Biochemist: The target is an OmpR/PhoB-type domain-containing protein from Streptococcus, possibly just one domain of it: MDLGDLVIYHVTHEVHIGDRSLELTVKSFELLWILASNPERAFSKTELYEKVWQEEYVDDSNTLNVHIYALRQELTKYTNSNTPAIKTVWGLGYKMERPRD

The starting binder is a nanobody: QVQLQESGGGLVQAGGSLRLSCAVSGSTFPIIFVDWYRQAPGKQRELVASLEGDTIADYADSVKGRFTITRDNAKNTVYLQMNSLKPEDTAVYYCHARSYDLGRYIFKGQYWGQGTQVTVSS

Co-folded model of the target and the binder:
């Protein structure tokens, strides 16, 4: 799956930005997959947590938040005009912003 | 022990500017999230600005375009530049910080400053 310079191979858990590969935890990879597969869709923290951790969300936003932070750091390390960004949606959660042409 | 010390508050005329500082000391783990809150008399404390890491800033709609949050890691200090101040910005401003062990994805703690008073006269 491609989203600008971001390329994700779900079967092999491989992630690339251009010719560079990213090393992600399993949880960070699954978060990235969900967000990147649905660009511009706002996901609540509850929805993201339950899809990835597959357990009931009990207001553990610190766990999700630190995984999103780590993922943002990896994405911004290689950021250019074609690299998508993860945006915070105040009071709700996160979304993947579509890269600009 | 982590300590946050706010400074830079004071009395200013409407339309004026202030720069608040939040000095961080005593942390053995990275401070990842730094927020500014404010509380006016008789009101609930409200979030006005957030900084994730070094560069990812966001703002409440009421201050967007007027306030800028930045960080200087060499000084372990976070700043809130407040421009075009209005009387409704009058409040005690609080710095809030969260630290993490990033290698383990573990939350280590959250910390509050004592607050600094900002008063904007009409």
């Amino acid at each position: 799956m491609d989203l600008g310079d971001l390329v994700i191979y779900h079967v092999t858990h491989e992630v690339h930005i251009g010719d560079r590969s990213l090393e992600l935890t399993v949880k960070s990879f699954e978060l990235l997959w969900i967000l990147a597969s649905n660009p511009e869709r706002a996901f609540s923290k509850t929805e993201l947590y339950e899809k990835v951790w597959q357990e009931e969300y009990v207001d553990d936003s610190n766990t999700l938040n630190v995984h999103i932070y780590a993922l943002r750091q990896e994405l911004t390390k290689y950021t250019n005009s074609n690299t998508p960004a993860i945006k915070t949606v105040w009071g709700l959660g996160y979304k993947m912003e579509r890269p600009r042409d | 022990q982590v300590q946050l010390q706010e400074s830079g508050g004071g009395l200013v005329q409407a339309g004026g500017s202030l720069r608040l500082s939040c000095a961080v000391s005593g942390s053995t783990f990275p401070i990842i999230f730094v927020d500014w809150y404010r509380q006016a008399p008789g009101k609930q404390r409200e979030l006005v600005a957030s900084l994730e890491g070094d560069t990812i800033a966001d703002y409440a709609d009421s201050v967007k375009g007027r306030f800028t949050i930045t960080r200087d890691n060499a000084k372990n200090t976070v700043y809130l530049q407040m421009n075009s101040l209005k009387p409704e910005d009058t409040a005690v401003y609080y710095c809030h910080a969260r630290s993490y062990d990033l290698g383990r994805y573990i939350f280590k703690g959250q910390y509050w400053g004592q607050g600094t008073q900002v008063t904007v006269s009409s």

Structural biologist: All the structures and binding effects here come from computation, not measurement.

Biochemist: Numbering straight along each chain, what does the binder mutant E52D + Y59H + Y105W do?

Structural biologist: Predicted binding is reduced. In the starting design, E52 in CDR2 forms a salt bridge with the target's R72, Y59 grazes the target's W90, and Y105 in CDR3 lies against the target's T25, V66, H67 and A70. The mutant can't be placed reliably. A shorter acid or a bulkier ring might fit less well, but the changes can't be separated.

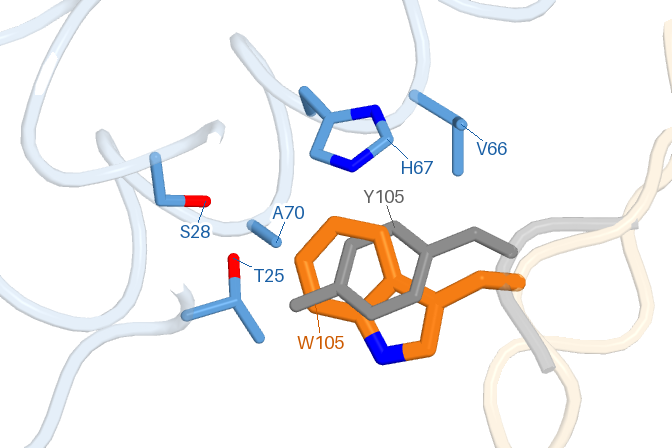
Y105W near the target's T25, S28, V66, H67 and A70, with the old side chain gray, the new one orange and target residues blue. Here and below, any dashes link polar atoms that lie close in one sampled model; the text goes by what most predictions agree on, which may be fewer bonds.

Biochemist: What about I32F, in CDR1?

Structural biologist: It is expected to hurt. I32 rests against the target's Y69, a helix residue. Phenylalanine could in principle stack with that ring, but no trustworthy pose emerges, so perhaps the spot suits a more compact side chain.

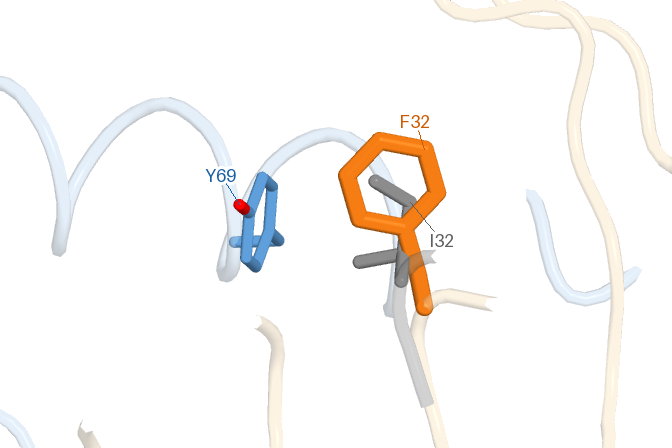
I32F beside the target's Y69.

Biochemist: And L102F, in CDR3?

Structural biologist: The calculation disfavors it. L102 also leans on the target's Y69, and with phenylalanine the binder's position becomes uncertain. A rigid, flat ring may be a poor substitute for leucine's branched shape.

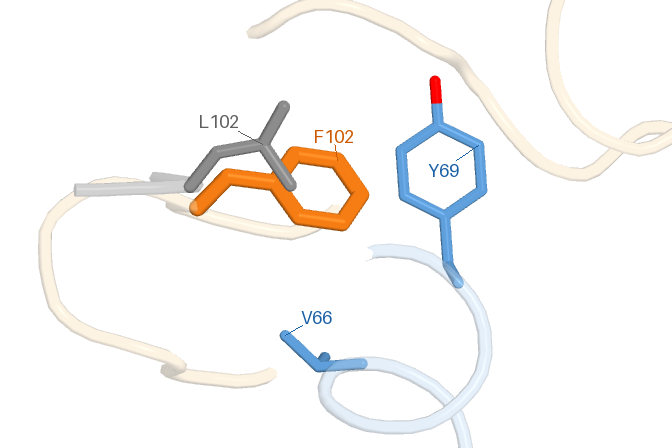
L102F with the target's V66 and Y69.

Biochemist: How does Y100F fare, in the same loop?

Structural biologist: Predicted binding is improved, and this becomes the running best. Y100 touches the target's V66, while F100 reaches both V66 and N62. The binder's R98 also gains a hydrogen bond to N62. Removing the hydroxyl plausibly lets the ring settle against the helix without burying a polar group.

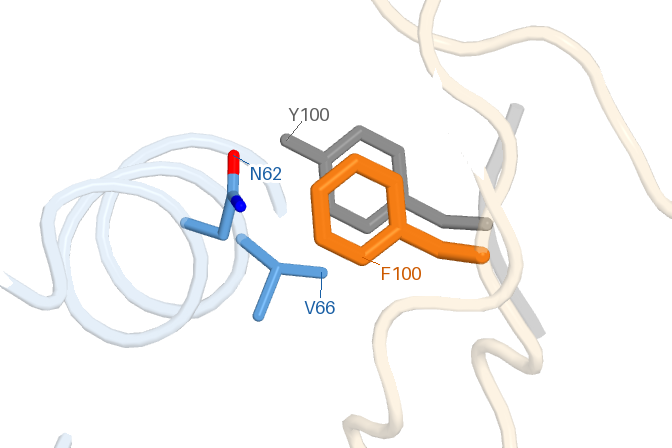
Y100F with the target's N62 and V66.

Biochemist: With F100 in place, what happens with D58N + F100S + L102F?

Structural biologist: That is predicted to impair binding severely. In the running best, D58 in CDR2 lies against the target's W90, F100 covers N62 and V66, and L102 meets Y69. The mutant has no dependable pose. Serine gives up the ring's nonpolar surface, but D58N also removes a charge and L102F was already disfavored alone, so the blame can't be assigned.

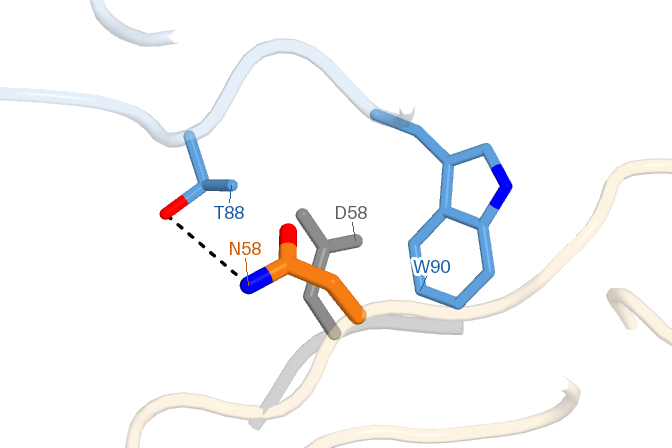
D58N near the target's T88 and W90.

Biochemist: What of I32P + F33A + E52Q?

Structural biologist: Predicted binding is sharply reduced. The binder's I32 and F33, both in CDR1, sit against the target's helix, and E52 pairs with its R72. Proline constrains the backbone, alanine removes an aromatic ring, and glutamine can't form a salt bridge. Any of these could contribute, and the modelled complex is too uncertain to say which.

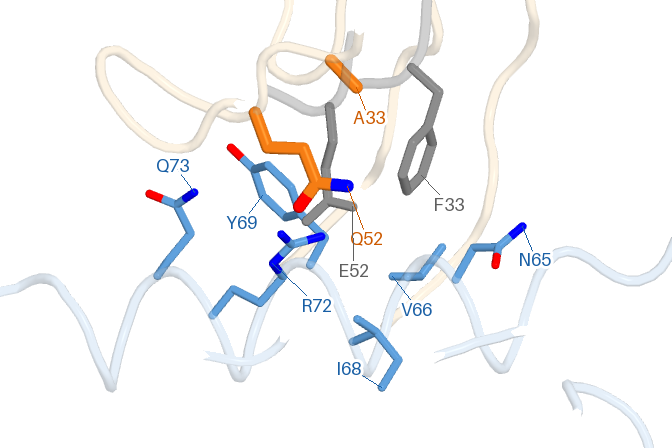
E52Q and F33A with the target's N65, V66, I68, Y69, R72 and Q73.

Biochemist: What does R98T do, at the base of CDR3?

Structural biologist: It is strongly disfavored by the calculation. R98 donates hydrogen bonds to the target's N62 and N65. Threonine is probably too short to reach those amides, though without a reliable pose that remains an inference.

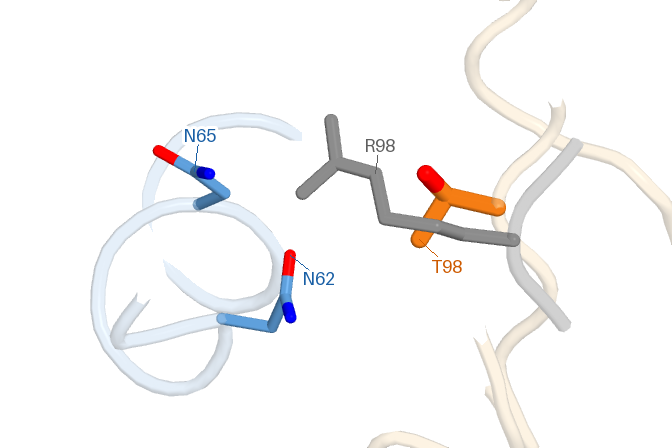
R98T with the target's N62 and N65.

Biochemist: And S50N + G53W + Y59N, all in CDR2?

Structural biologist: Together they are expected to hurt. The binder's S50 only brushes the target's W90, and N50 makes fuller contact with it. W53 merely skims the target's Y69, as the glycine did, and N59 stays as marginal to W90 as the tyrosine was. These contacts don't explain the loss.

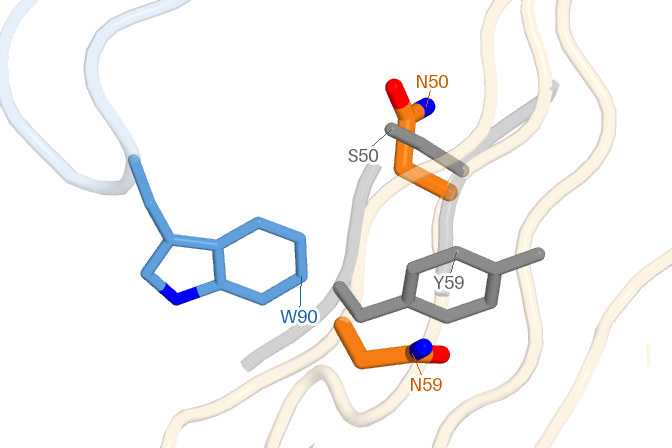
S50N and Y59N near the target's W90.

Biochemist: How about Y59L by itself?

Structural biologist: Predicted binding is greatly reduced, and the binder no longer docks convincingly. Y59 hardly touches the target's W90, so lost contact is a poor explanation. The tyrosine may help support the nanobody's own structure around CDR2.

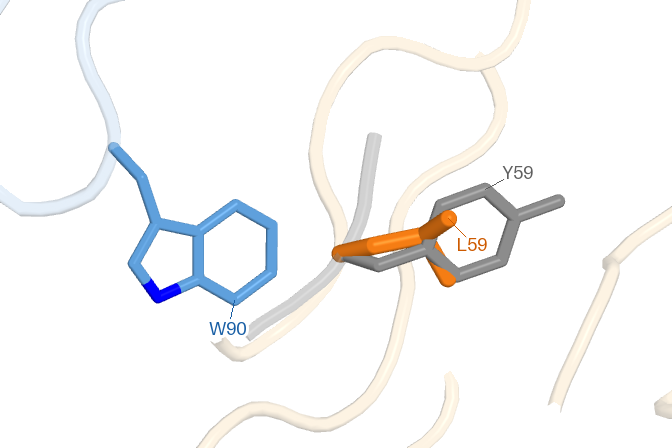
Y59L, laid onto the earlier design's pose, near the target's W90.

Biochemist: What comes of R98K?

Structural biologist: It is predicted to impair binding badly. Lysine keeps the positive charge, but its single amino group may not span the target's N62 and N65 as arginine's broad guanidinium does. The pose is too doubtful to check. In this background, at least, charge alone seems insufficient.

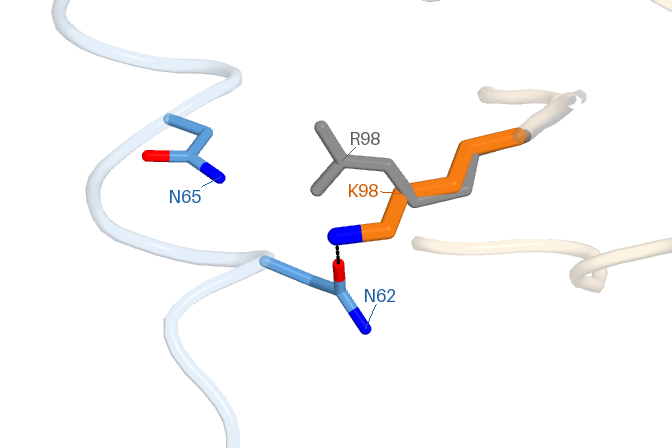
R98K with the target's N62 and N65.

Biochemist: And I56W, in CDR2?

Structural biologist: The calculation favors it, so it joins F100 in the running best. I56 touches only the target's R72, whereas W56 spreads along the helix over Y69, R72, Q73 and T76. A broad indole suits aromatic neighbors and the long side chains of arginine and glutamine, and that extra coverage probably accounts for the gain.

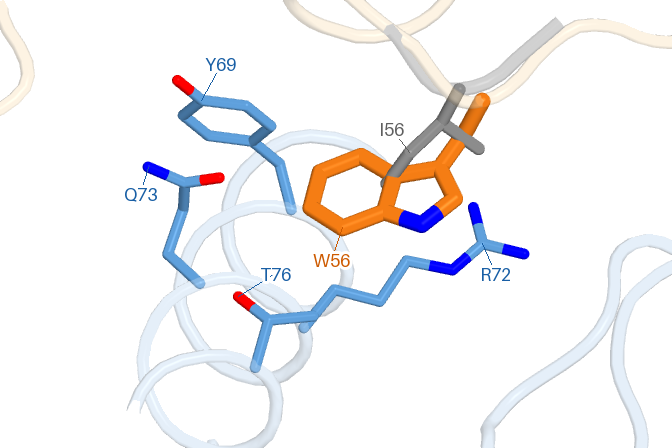
I56W with the target's Y69, R72, Q73 and T76.

Biochemist: On that background, what does E52H do?

Structural biologist: Predicted binding is essentially unchanged, and the running best stays as it is. The salt bridge to the target's R72 disappears, and H52 only grazes Y69, R72 and Y94. Elsewhere, the binder's F33 picks up the target's Y69 and D58 gains a hydrogen bond to T88, while R98 loses its bond to N65. The gains and losses may cancel, which suggests the salt bridge is dispensable here.

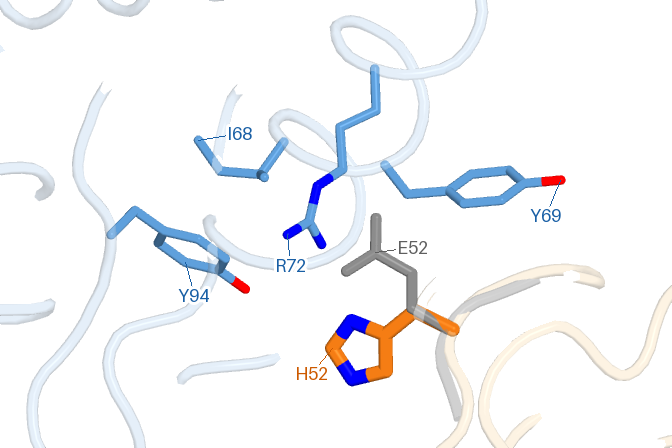
E52H with the target's I68, Y69, R72 and Y94.

Biochemist: What about F33Y?

Structural biologist: It is expected to hurt a great deal. In the running best, F33 lies against the target's N65 and V66. Y33 stays on N65 and hydrogen-bonds to its backbone, but gives up V66, and the binder's R98 loses its own bond to N65. The new hydroxyl seems to cost more in fit than it earns.

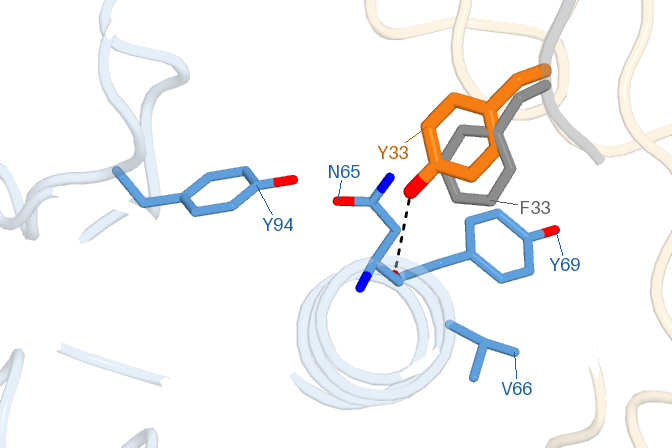
F33Y with the target's N65, V66, Y69 and Y94.

Biochemist: How does D58Y come out?

Structural biologist: Heavily disfavored by the calculation. D58 rests against the target's W90. Y58 keeps that contact, adds T88 on a nearby strand, and hydrogen-bonds to both T88 and R72. However, the binder's E52 stops packing against R72, and R98 loses its bond to N65. The larger residue may win local contacts by disturbing the rest of the interface.

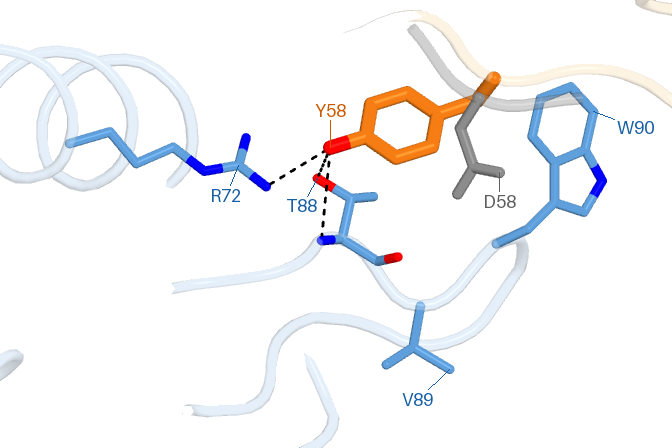
D58Y with the target's R72, T88, V89 and W90.

Biochemist: And Y105D, in CDR3?

Structural biologist: Predicted binding is reduced by a wide margin. Y105 covers the target's V66, H67 and A70 on the helix, along with T25 in a loop. Aspartate is small and charged, probably a poor match for that partly nonpolar patch, and no credible pose is found.

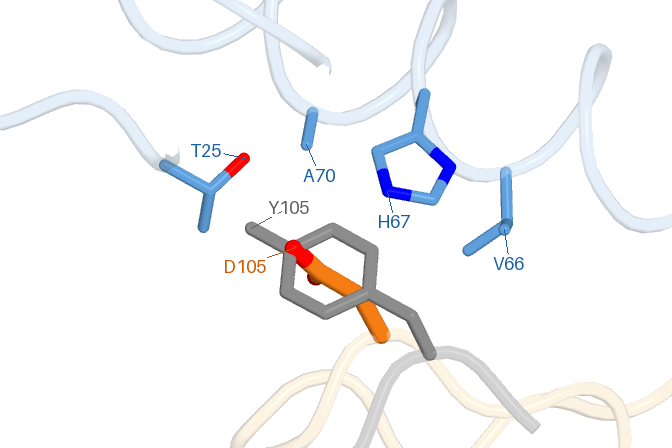
Y105D with the target's T25, V66, H67 and A70.

Biochemist: What does L102F do now that F100 and W56 are present?

Structural biologist: It is predicted to impair binding severely. This time there is a pose to inspect: L102 touches the target's Y69, and F102 extends to V66 and A70 as well. Those contacts don't account for the loss, but leucine is preferred in both backgrounds.

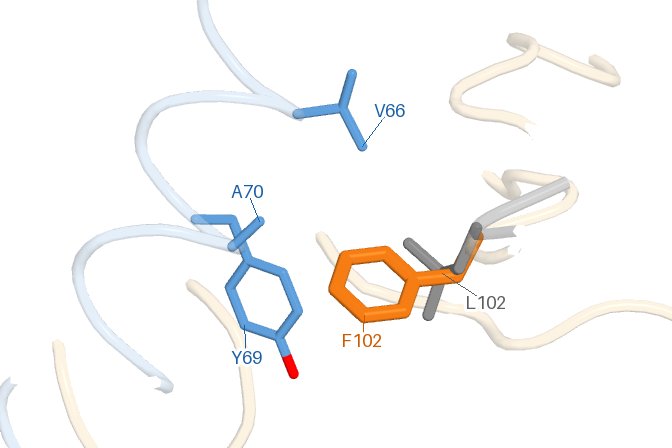
L102F with the target's V66, Y69 and A70.

Biochemist: What about E52H + R98K + F107L?

Structural biologist: Predicted binding is improved, and all three changes enter the running best. H52 trades the salt bridge with the target's R72 for contact with N65. K98 hydrogen-bonds to N62 and lies against it, but lacks arginine's bond to N65. In CDR3, L107 only brushes N62, where F107 made fuller contact. The binder's F33 also gains the target's Y69, and D58 bonds to T88.

E52H alone was neutral, R98K alone was strongly disfavored before W56 arrived, and F107L has no separate mutant, so none gets individual credit. Possibly H52 takes over at N65, making lysine acceptable.

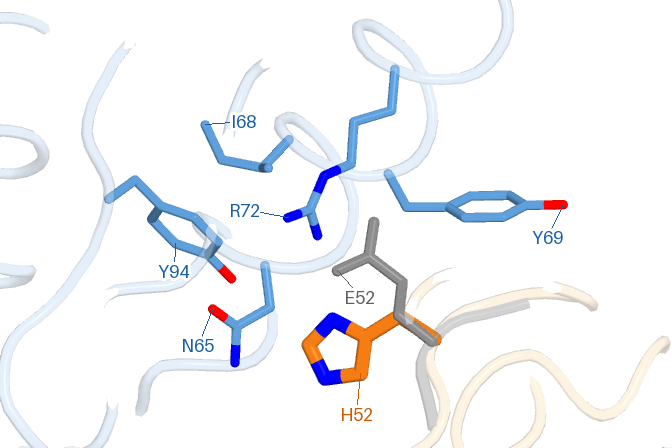
E52H with the target's N65, I68, Y69, R72 and Y94.

Biochemist: And I32R, in CDR1?

Structural biologist: The calculation strongly disfavors it. R32 touches the target's Y69 just as I32 does, so the contacts offer no explanation. A long, charged side chain may be costly where a compact, nonpolar one sat, consistent with isoleucine also being preferred over phenylalanine.

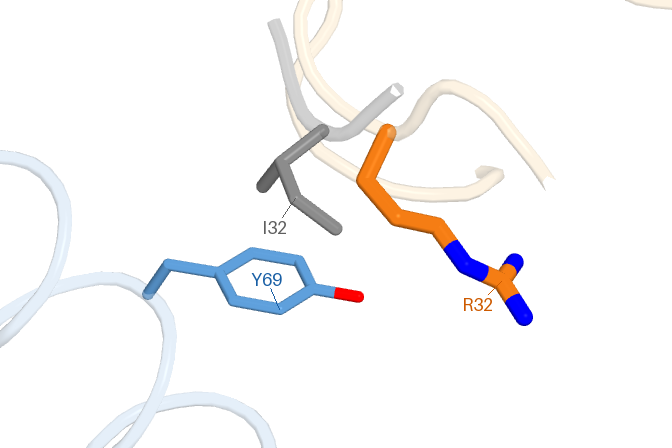
I32R beside the target's Y69.

Biochemist: Which design is best overall?

Structural biologist: The one carrying E52H + I56W + R98K + Y100F + F107L. Its predicted binding is much improved over the start, although the modelled interface is only moderately confident. Its sequence is: QVQLQESGGGLVQAGGSLRLSCAVSGSTFPIIFVDWYRQAPGKQRELVASLHGDTWADYADSVKGRFTITRDNAKNTVYLQMNSLKPEDTAVYYCHAKSFDLGRYILKGQYWGQGTQVTVSS

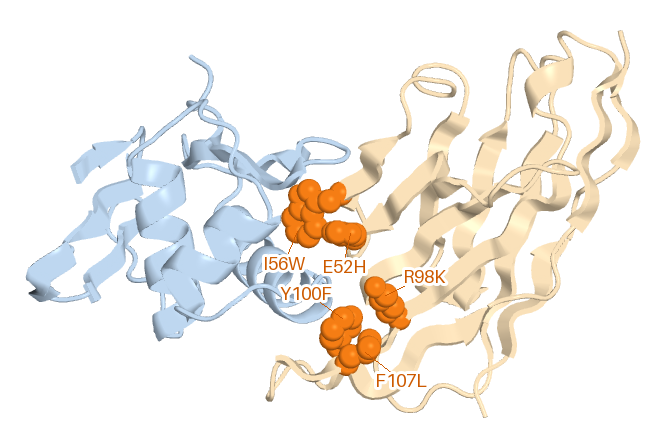
The whole final complex, with the target pale blue, the binder pale orange and the side chains that differ from the start as orange spheres.

Biochemist: So what does this target want from a binder?

Structural biologist: The predictions favor covering its helix from N62 to T76, mainly with nonpolar and aromatic side chains. On the binder, that means tryptophan at 56 along the target's Y69, R72, Q73 and T76, phenylalanine at 100 over N62 and V66, and tyrosine at 105 across T25, V66, H67 and A70. Around the target's Y69, they favor compact aliphatic residues at 32 and 102, with phenylalanine at 33 also reaching N65 and V66.

Position 98 appears to need a long hydrogen-bond donor for the target's N62: arginine, or lysine in the company of H52, W56 and L107. The salt bridge from 52 to R72 looks optional. At the target's W90, the best design uses framework residues L47 and A60 together with D58, which also bonds to T88.

The calculations argue against phenylalanine at 32 or 102, arginine at 32, hydroxyls on the rings at 33 and 100, tyrosine at 58, threonine at 98 and aspartate at 105. They also favor leaving Y59 alone, despite its slight contact. An added contact or hydrogen bond is no guarantee of better predicted binding, especially when existing ones are lost to make room for it.